Engineer: The target's only histidine sits on a strand in the binding site, flanked by two tyrosines. The protein is a NUDIX domain-containing protein from Terriglobia, possibly just one domain of it, and the design is a 94-residue minibinder.

Target: MIIQDGRVLLVERAKEPLKGYWSLPGGAVETGEALEDALRREVLEETGLEVEVLGLVEVFERVTRDVEGAAEYHYILLDYVCVPTGGVLCAADDAAQARWFSLAELDGLRITEGTPPVIRKAFAWFAERTARK

Starting design: SRERERERLARKLLRLFREALDADDEDDAETAQAIIVLYRELRKYLPDDFPDLAGFDLEAFEKRLKELAAKEGPKKAKSAFGGNVALPFKRKKQ

Predicted starting complex, target first:
């Protein structure tokens, strides 16, 4: 999650599933890739921005099931707070658009499930961190 | 509440670490990667002598992951979910 000036950066998904929904920039870790390198790579690919990773704010889980109803994959979703350090904002790769939103602007947005609560938590986390340096 | 939040994240990461170890079948690069990542995140919260972390051979898992990745090439996990970073691991059939 990338925060600047009281706004969060979201990307509009260009591909199924959930094409046209707004989500946090990011993606899967590639085999053998360090977690922060994966995050920086995905952000750069989707948004053109370079970022500094500040810390972990939330962990979600999703379990998919096969046709027999047995658990097949466990997805661990790690949400970090980042700040921009360089680059020029340009939606690319799997992102149709990249835009900054305030918290108030999220209410009317087609946004991926569970994302608004995490954004609110991340803003609280960021405010607390920056207030005490 | 900040300390409570750190404890909540640590407990969740620890449970996931235990579950990933239980699911490990030694031929699964994604599970090995999830284990490595979870271990490294847990070390931000817990010392290396914490019961679940003590005796964990990170270097052996990193070596195994490297060998598996060389054999199959890079794989991207599909992500249909929100969040910054996704770590899939395959669960054993029940």
């Amino acid at each position: 999650m990338i925060i600047q000036d009281g706004r969060v950066l979201l990307v509009e998904r260009a591909k199924e599933p959930l094409k046209g929904y707004w989500s946090l920039p990011g993606g899967a870790v590639e085999t053998g890739e360090a977690l922060e390198d994966a995050l920086r790579r995905e952000v750069l690919e989707e948004t053109g921005l370079e970022v500094e990773v500040l810390g972990l704010v939330e962990v979600f889980e999703r379990v998919t099931r096969d046709v027999e109803g047995a658990a097949e994959y466990h997805y661990i979703l790690l949400d970090y707070v980042c700040v921009p350090t360089g680059g020029v904002l340009c939606a690319a790769d799997d992102a149709a658009q990249a835009r900054w939103f305030s918290l108030a602007e999220l209410d009317g947005l087609r946004i991926t499930e569970g994302t608004p609560p995490v954004i609110r938590k991340a803003f609280a986390w960021f405010a607390e961190r920056t207030a005490r340096k | 509440s900040r300390e409570r939040e750190r404890e909540r994240l640590a407990r969740k990461l620890l449970r996931l670490f235990r579950e990933a170890l239980d699911a490990d079948d030694e031929d699964d690069a994604e599970t090995a990667q999830a284990i490595i990542v979870l271990y490294r995140e847990l070390r931000k919260y817990l010392p290396d002598d914490f019961p679940d972390l003590a005796g964990f051979d990170l270097e052996a898992f990193e070596k195994r992951l490297k060998e598996l990745a060389a054999k199959e090439g890079p794989k991207k996990a599909k992500s249909a979910f929100g969040g910054n970073v996704a770590l899939p691991f395959k669960r054993k059939k029940q």

How do they meet?

Analyst: Binder residues 84 to 91 run along the target's strands, pairing backbone to backbone with H74, I76 and their neighbors. Binder helices 1 and 2 add nonpolar and polar contacts. Every structure and outcome here is a computed prediction, with nothing measured.

Engineer: What does R2E do, at the start of binder helix 1?

Analyst: The predicted effect is neutral. Arginine only grazes the target's E128, and so does glutamate, so the charge probably has little to act on. The starting sequence remains the working design.

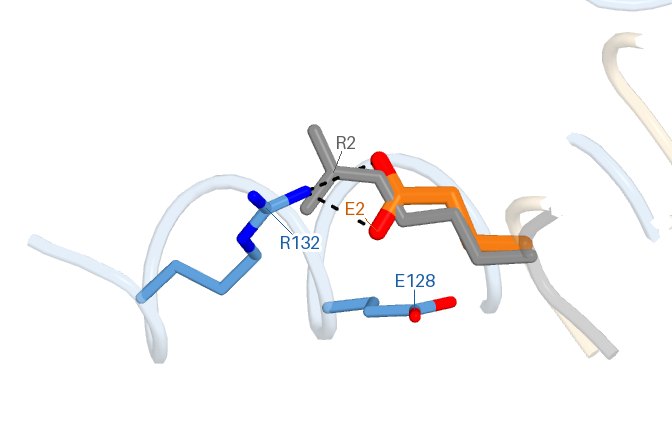
R2E near target E128 and R132, with the old side chain gray, the new one orange and target residues blue. Here and below, any dashes link polar atoms that lie close in one sampled model; the discussion ignores those that don't recur across predictions.

Engineer: And R2E together with A80E, in the loop before the binder's strand?

Analyst: That design ties in silico and is not kept. E2 now forms a salt bridge with target R132. E80 rests on target P17, where alanine had no steady partner, and binder Q33 gains a hydrogen bond to the target's E33 backbone. Extra contacts need not mean a better design.

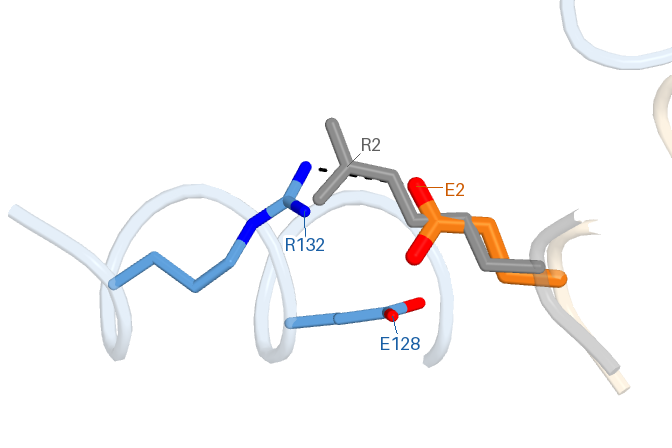
R2E with target E128 and R132.

Engineer: What about N84T, just before the strand?

Analyst: It makes no appreciable predicted difference. Asparagine hydrogen-bonds to the target backbone at M1 and Y80, among other places, and touches L39. Threonine keeps only the backbone pairing with G27 and packing on D79. The contacts don't explain why that loss is tolerated. N84 stays.

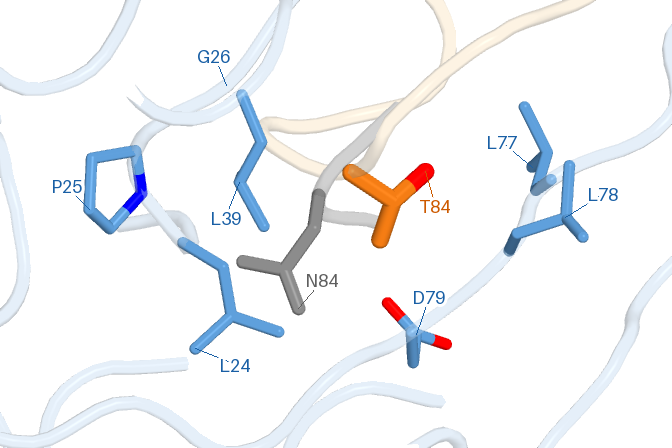
N84T among target L24, P25, G26, L39, L77, L78 and D79.

Engineer: Suppose helix 2 takes K44R and the loop takes K78E.

Analyst: The pair performs on a par with the working design and is set aside. Arginine turns a faint contact with target E36 into a salt bridge. E78 brushes target Y75, where lysine had no regular contact, and binder G83 pairs with the target's L24 backbone. Exposed salt bridges compete with water, which may limit their value.

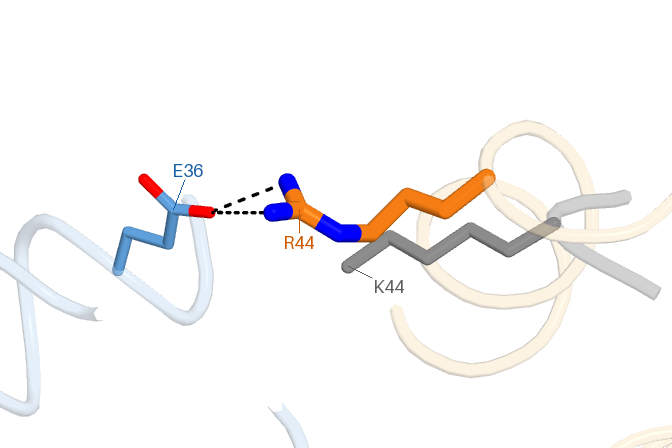
K44R with target E36.

Engineer: How does A80E fare alone?

Analyst: Its predicted effect is neutral. Glutamate again lies against target P17, a contact that alanine lacks but that seems to add little. The starting sequence stands.

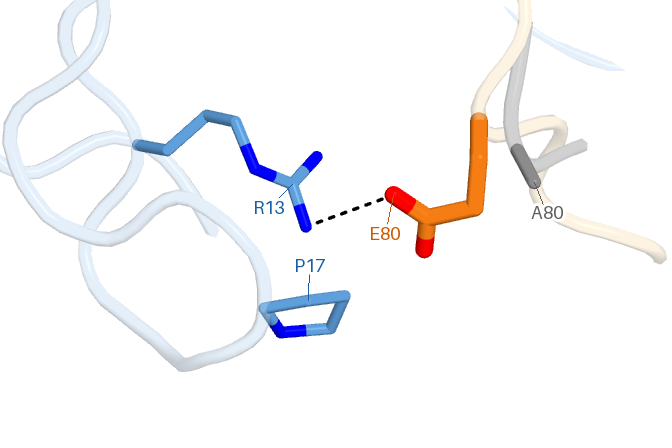
A80E near target R13 and P17.

Engineer: What happens with R91K, just past the strand?

Analyst: The design holds level in silico, so R91 stays. Arginine packs on target H74 and hydrogen-bonds to it, while lysine gives up both and leans on A71. Either residue keeps the backbone pairing with target E72, which may matter more than the side chain.

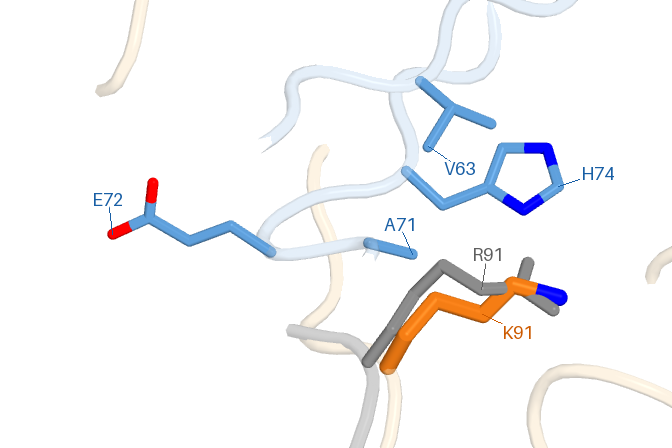
R91K with target V63, A71, E72 and H74.

Engineer: And L16I, in helix 1?

Analyst: There is no real predicted change. Leucine covers target E61, H74 and I76. Isoleucine, branched closer to the backbone, loses H74 but keeps the other two, which apparently suffices. The mutation is not kept.

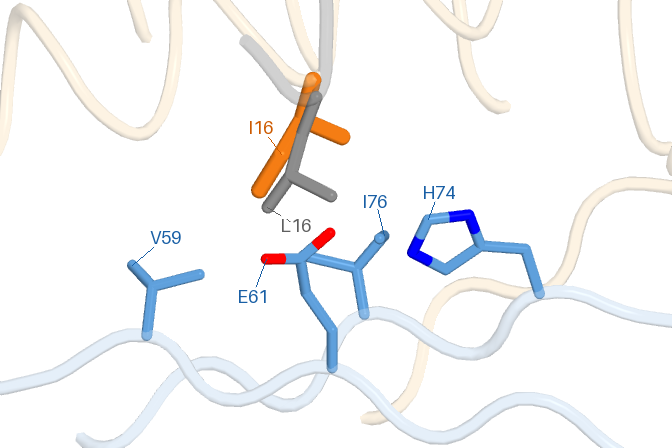
L16I with target V59, E61, H74 and I76.

Engineer: What if the loop residue F81 becomes methionine, F81M?

Analyst: The predicted effect is neutral, and F81 remains. The ring lies on target R62, Y75 and L77, whereas methionine reaches R62 and L77 only. A flexible nonpolar chain seems an adequate substitute here.

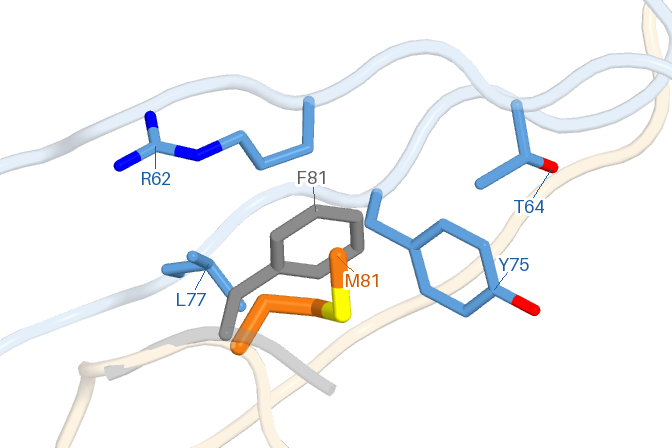
F81M with target R62, T64, Y75 and L77.

Engineer: What does P88A do, within the strand?

Analyst: It outperforms in silico and becomes the working design. Proline and alanine both pack on target Y75, and the only new contact is binder R91 against target E72. Proline restricts the backbone and is generally a poor strand residue. Removing it plausibly lets the strand settle better between binder L87 and F89, which pair with target I76 and H74.

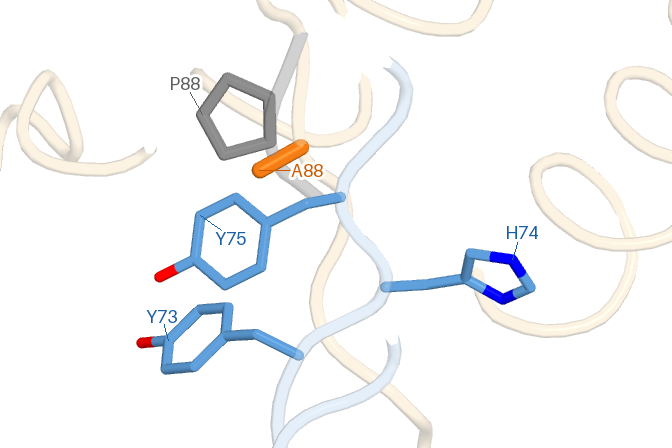
P88A beside target Y73, H74 and Y75.

Engineer: On that background, what about S79R in the loop with A86E in the strand?

Analyst: The predicted effect is positive, and both join P88A in the working design. E86 keeps alanine's backbone bonds to target G27 and V29 and adds packing on L77, probably through the nonpolar stem of its side chain. Serine only skimmed L77, and R79 has no steady target contact. Binder V85 gains target Y80, while binder K93 loses its salt bridge with target D66. The new packing could explain the gain, but neither mutation can be credited alone.

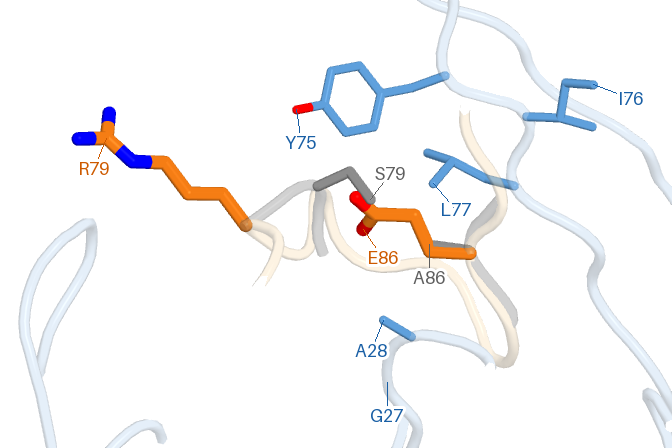
A86E and S79R, with target G27, A28, Y75, I76 and L77.

Engineer: Does A80E behave differently with R79 next door?

Analyst: The predicted effect is still neutral, so it is left out. Alanine has no stable partner, and glutamate now rests on target Y75 instead of P17. That shift suggests the position has no well-defined place to dock.

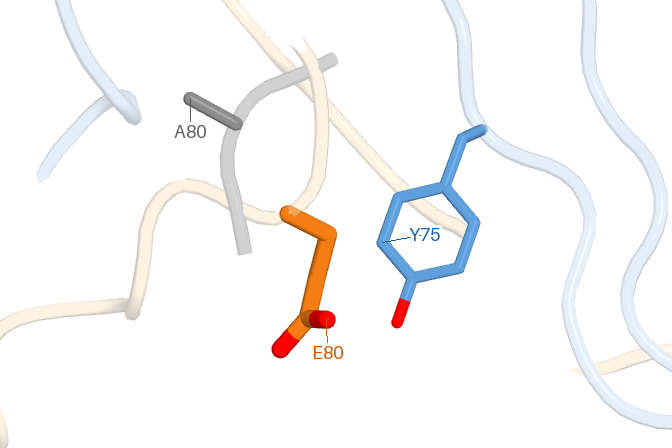
A80E with target Y75.

Engineer: How about E30P, in helix 2?

Analyst: It ties with the working design and is not adopted. Glutamate hardly reaches target Y73, and proline makes no lasting contact. Proline often disrupts helices, but this fringe position appears to tolerate it.

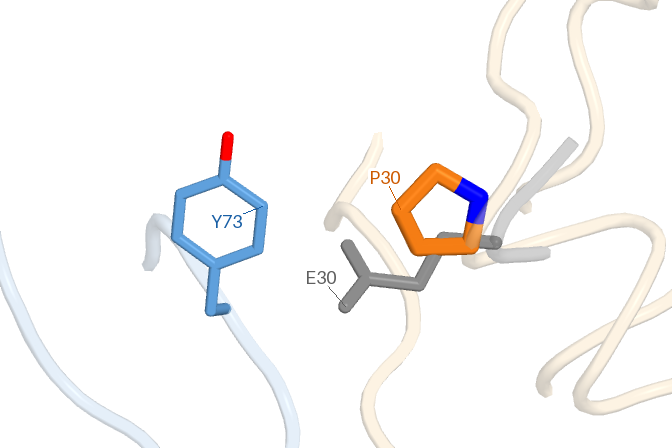
E30P near target Y73.

Engineer: What comes of E41V in helix 2 combined with F89Q in the strand?

Analyst: That design underperforms in silico, and both mutations are dropped. E41 packs on target L35 and hydrogen-bonds to Y80, while the shorter valine merely grazes them. Q89 keeps the backbone pairing with target H74 but loses the ring's packing on H74 and I76.

Binder L16 and L38 also lose their contacts with H74 and I76, respectively, and V85 comes off Y80. A few gains, such as binder L87 on I76, do not make up for it. A loosened nonpolar cluster and the missing hydrogen bond are both plausible causes, and this design cannot separate them.

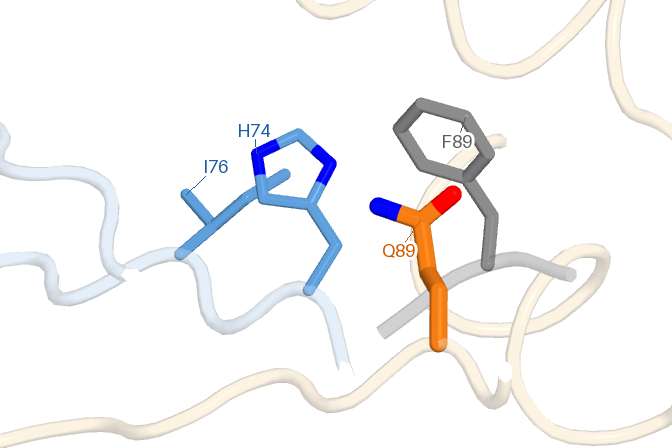
F89Q with target H74 and I76.

Engineer: And V37N, also in helix 2?

Analyst: Its predicted effect is positive, so N37 enters the working design. Valine simply packs on target L35. Asparagine preserves that contact and adds a hydrogen bond to the target's E33 backbone, and binder Q33 gains packing on target V29. Binder N84 loses a bond to target P25, and V85 leaves L35. A short amide may suit this spot because it can satisfy exposed backbone while still covering the leucine.

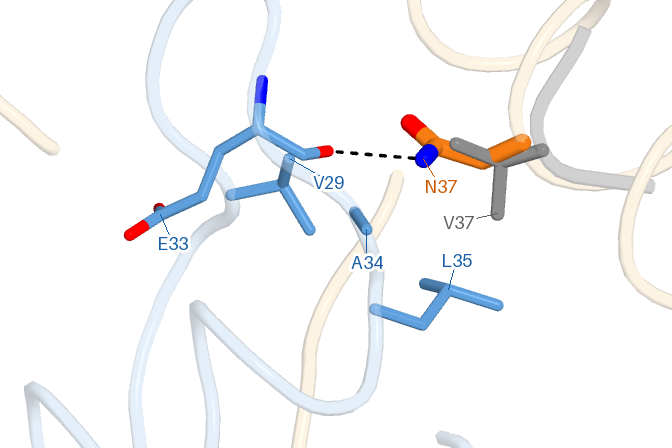
V37N with target V29, E33, A34 and L35.

Engineer: What about E5Q in helix 1 with L87F in the strand?

Analyst: Together they come out even in silico, and neither is kept. Position 5 trades a salt bridge with target K121 for a hydrogen bond to the V57 backbone. Phenylalanine retains leucine's packing on target V29, L35 and L78 and extends it to I76.

Binder N84 gains backbone bonds, but Q33 loses V29 and N37 loses its bond to E33. Gains and losses may cancel, or that bond may be only part of the benefit of N37.

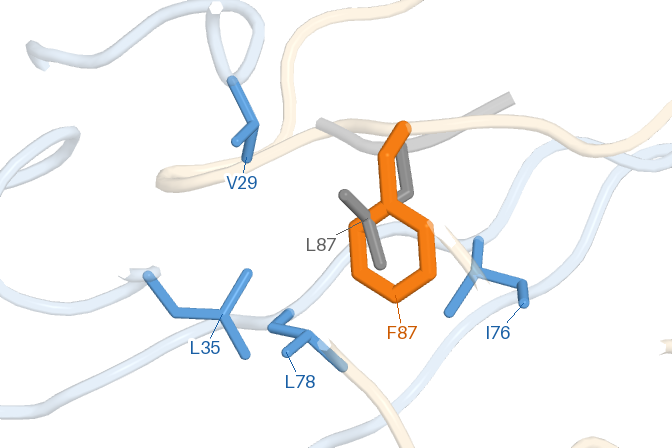
L87F with target V29, L35, I76 and L78.

Engineer: What does A88Q do in the strand?

Analyst: The predicted effect is neutral, so A88 stays. Glutamine packs on target Y75 as alanine does and also hydrogen-bonds to it, with small contact gains at binder E41 and N84. Since these two quite different side chains do equally well, the earlier gain probably comes from removing proline rather than from alanine's small size.

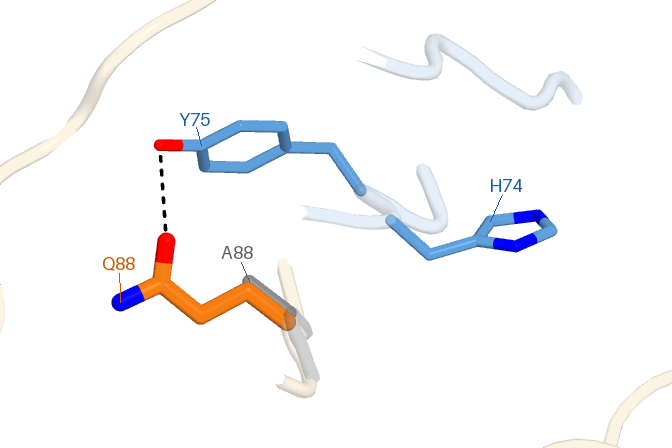
A88Q beside target H74 and Y75.

Engineer: Which design is best overall?

Analyst: The one carrying V37N, S79R, A86E and P88A. It outperforms the starting design by a wide margin in silico, and its interface is predicted with confidence, though real binding remains unknown.

Final design: SRERERERLARKLLRLFREALDADDEDDAETAQAIINLYRELRKYLPDDFPDLAGFDLEAFEKRLKELAAKEGPKKAKRAFGGNVELAFKRKKQ

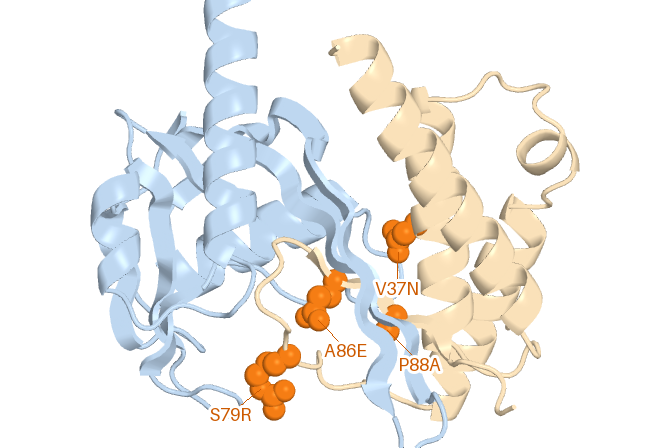
The final complex, with the target pale blue, the binder pale orange and the side chains that differ from the start as orange spheres.

Engineer: So what does this target want from a binder?

Analyst: The predictions favor an extended segment at binder positions 84 to 91, pairing with the backbone of target G27, V29, L78, I76, H74 and E72. Within it, they favor nonpolar side chains at 85, 87 and 89, and alanine or glutamine at 88. Glutamate at 86 reaches target L77, though its gain comes jointly with R79.

From the helices, the modelled interface uses leucines at 9, 13, 16 and 38 to cover the target's strands around V57, V59 and I76. Binder R8 and R15 complement target E58 and E61. In helix 2, the predictions favor asparagine at 37, beside target E33 and L35, while glutamate at 41 reaches Y80.

They argue against proline at 88, and against giving up the ring at 89 and the glutamate at 41 together. Charge changes at the rim, such as at positions 2 and 80, are predicted to bring little.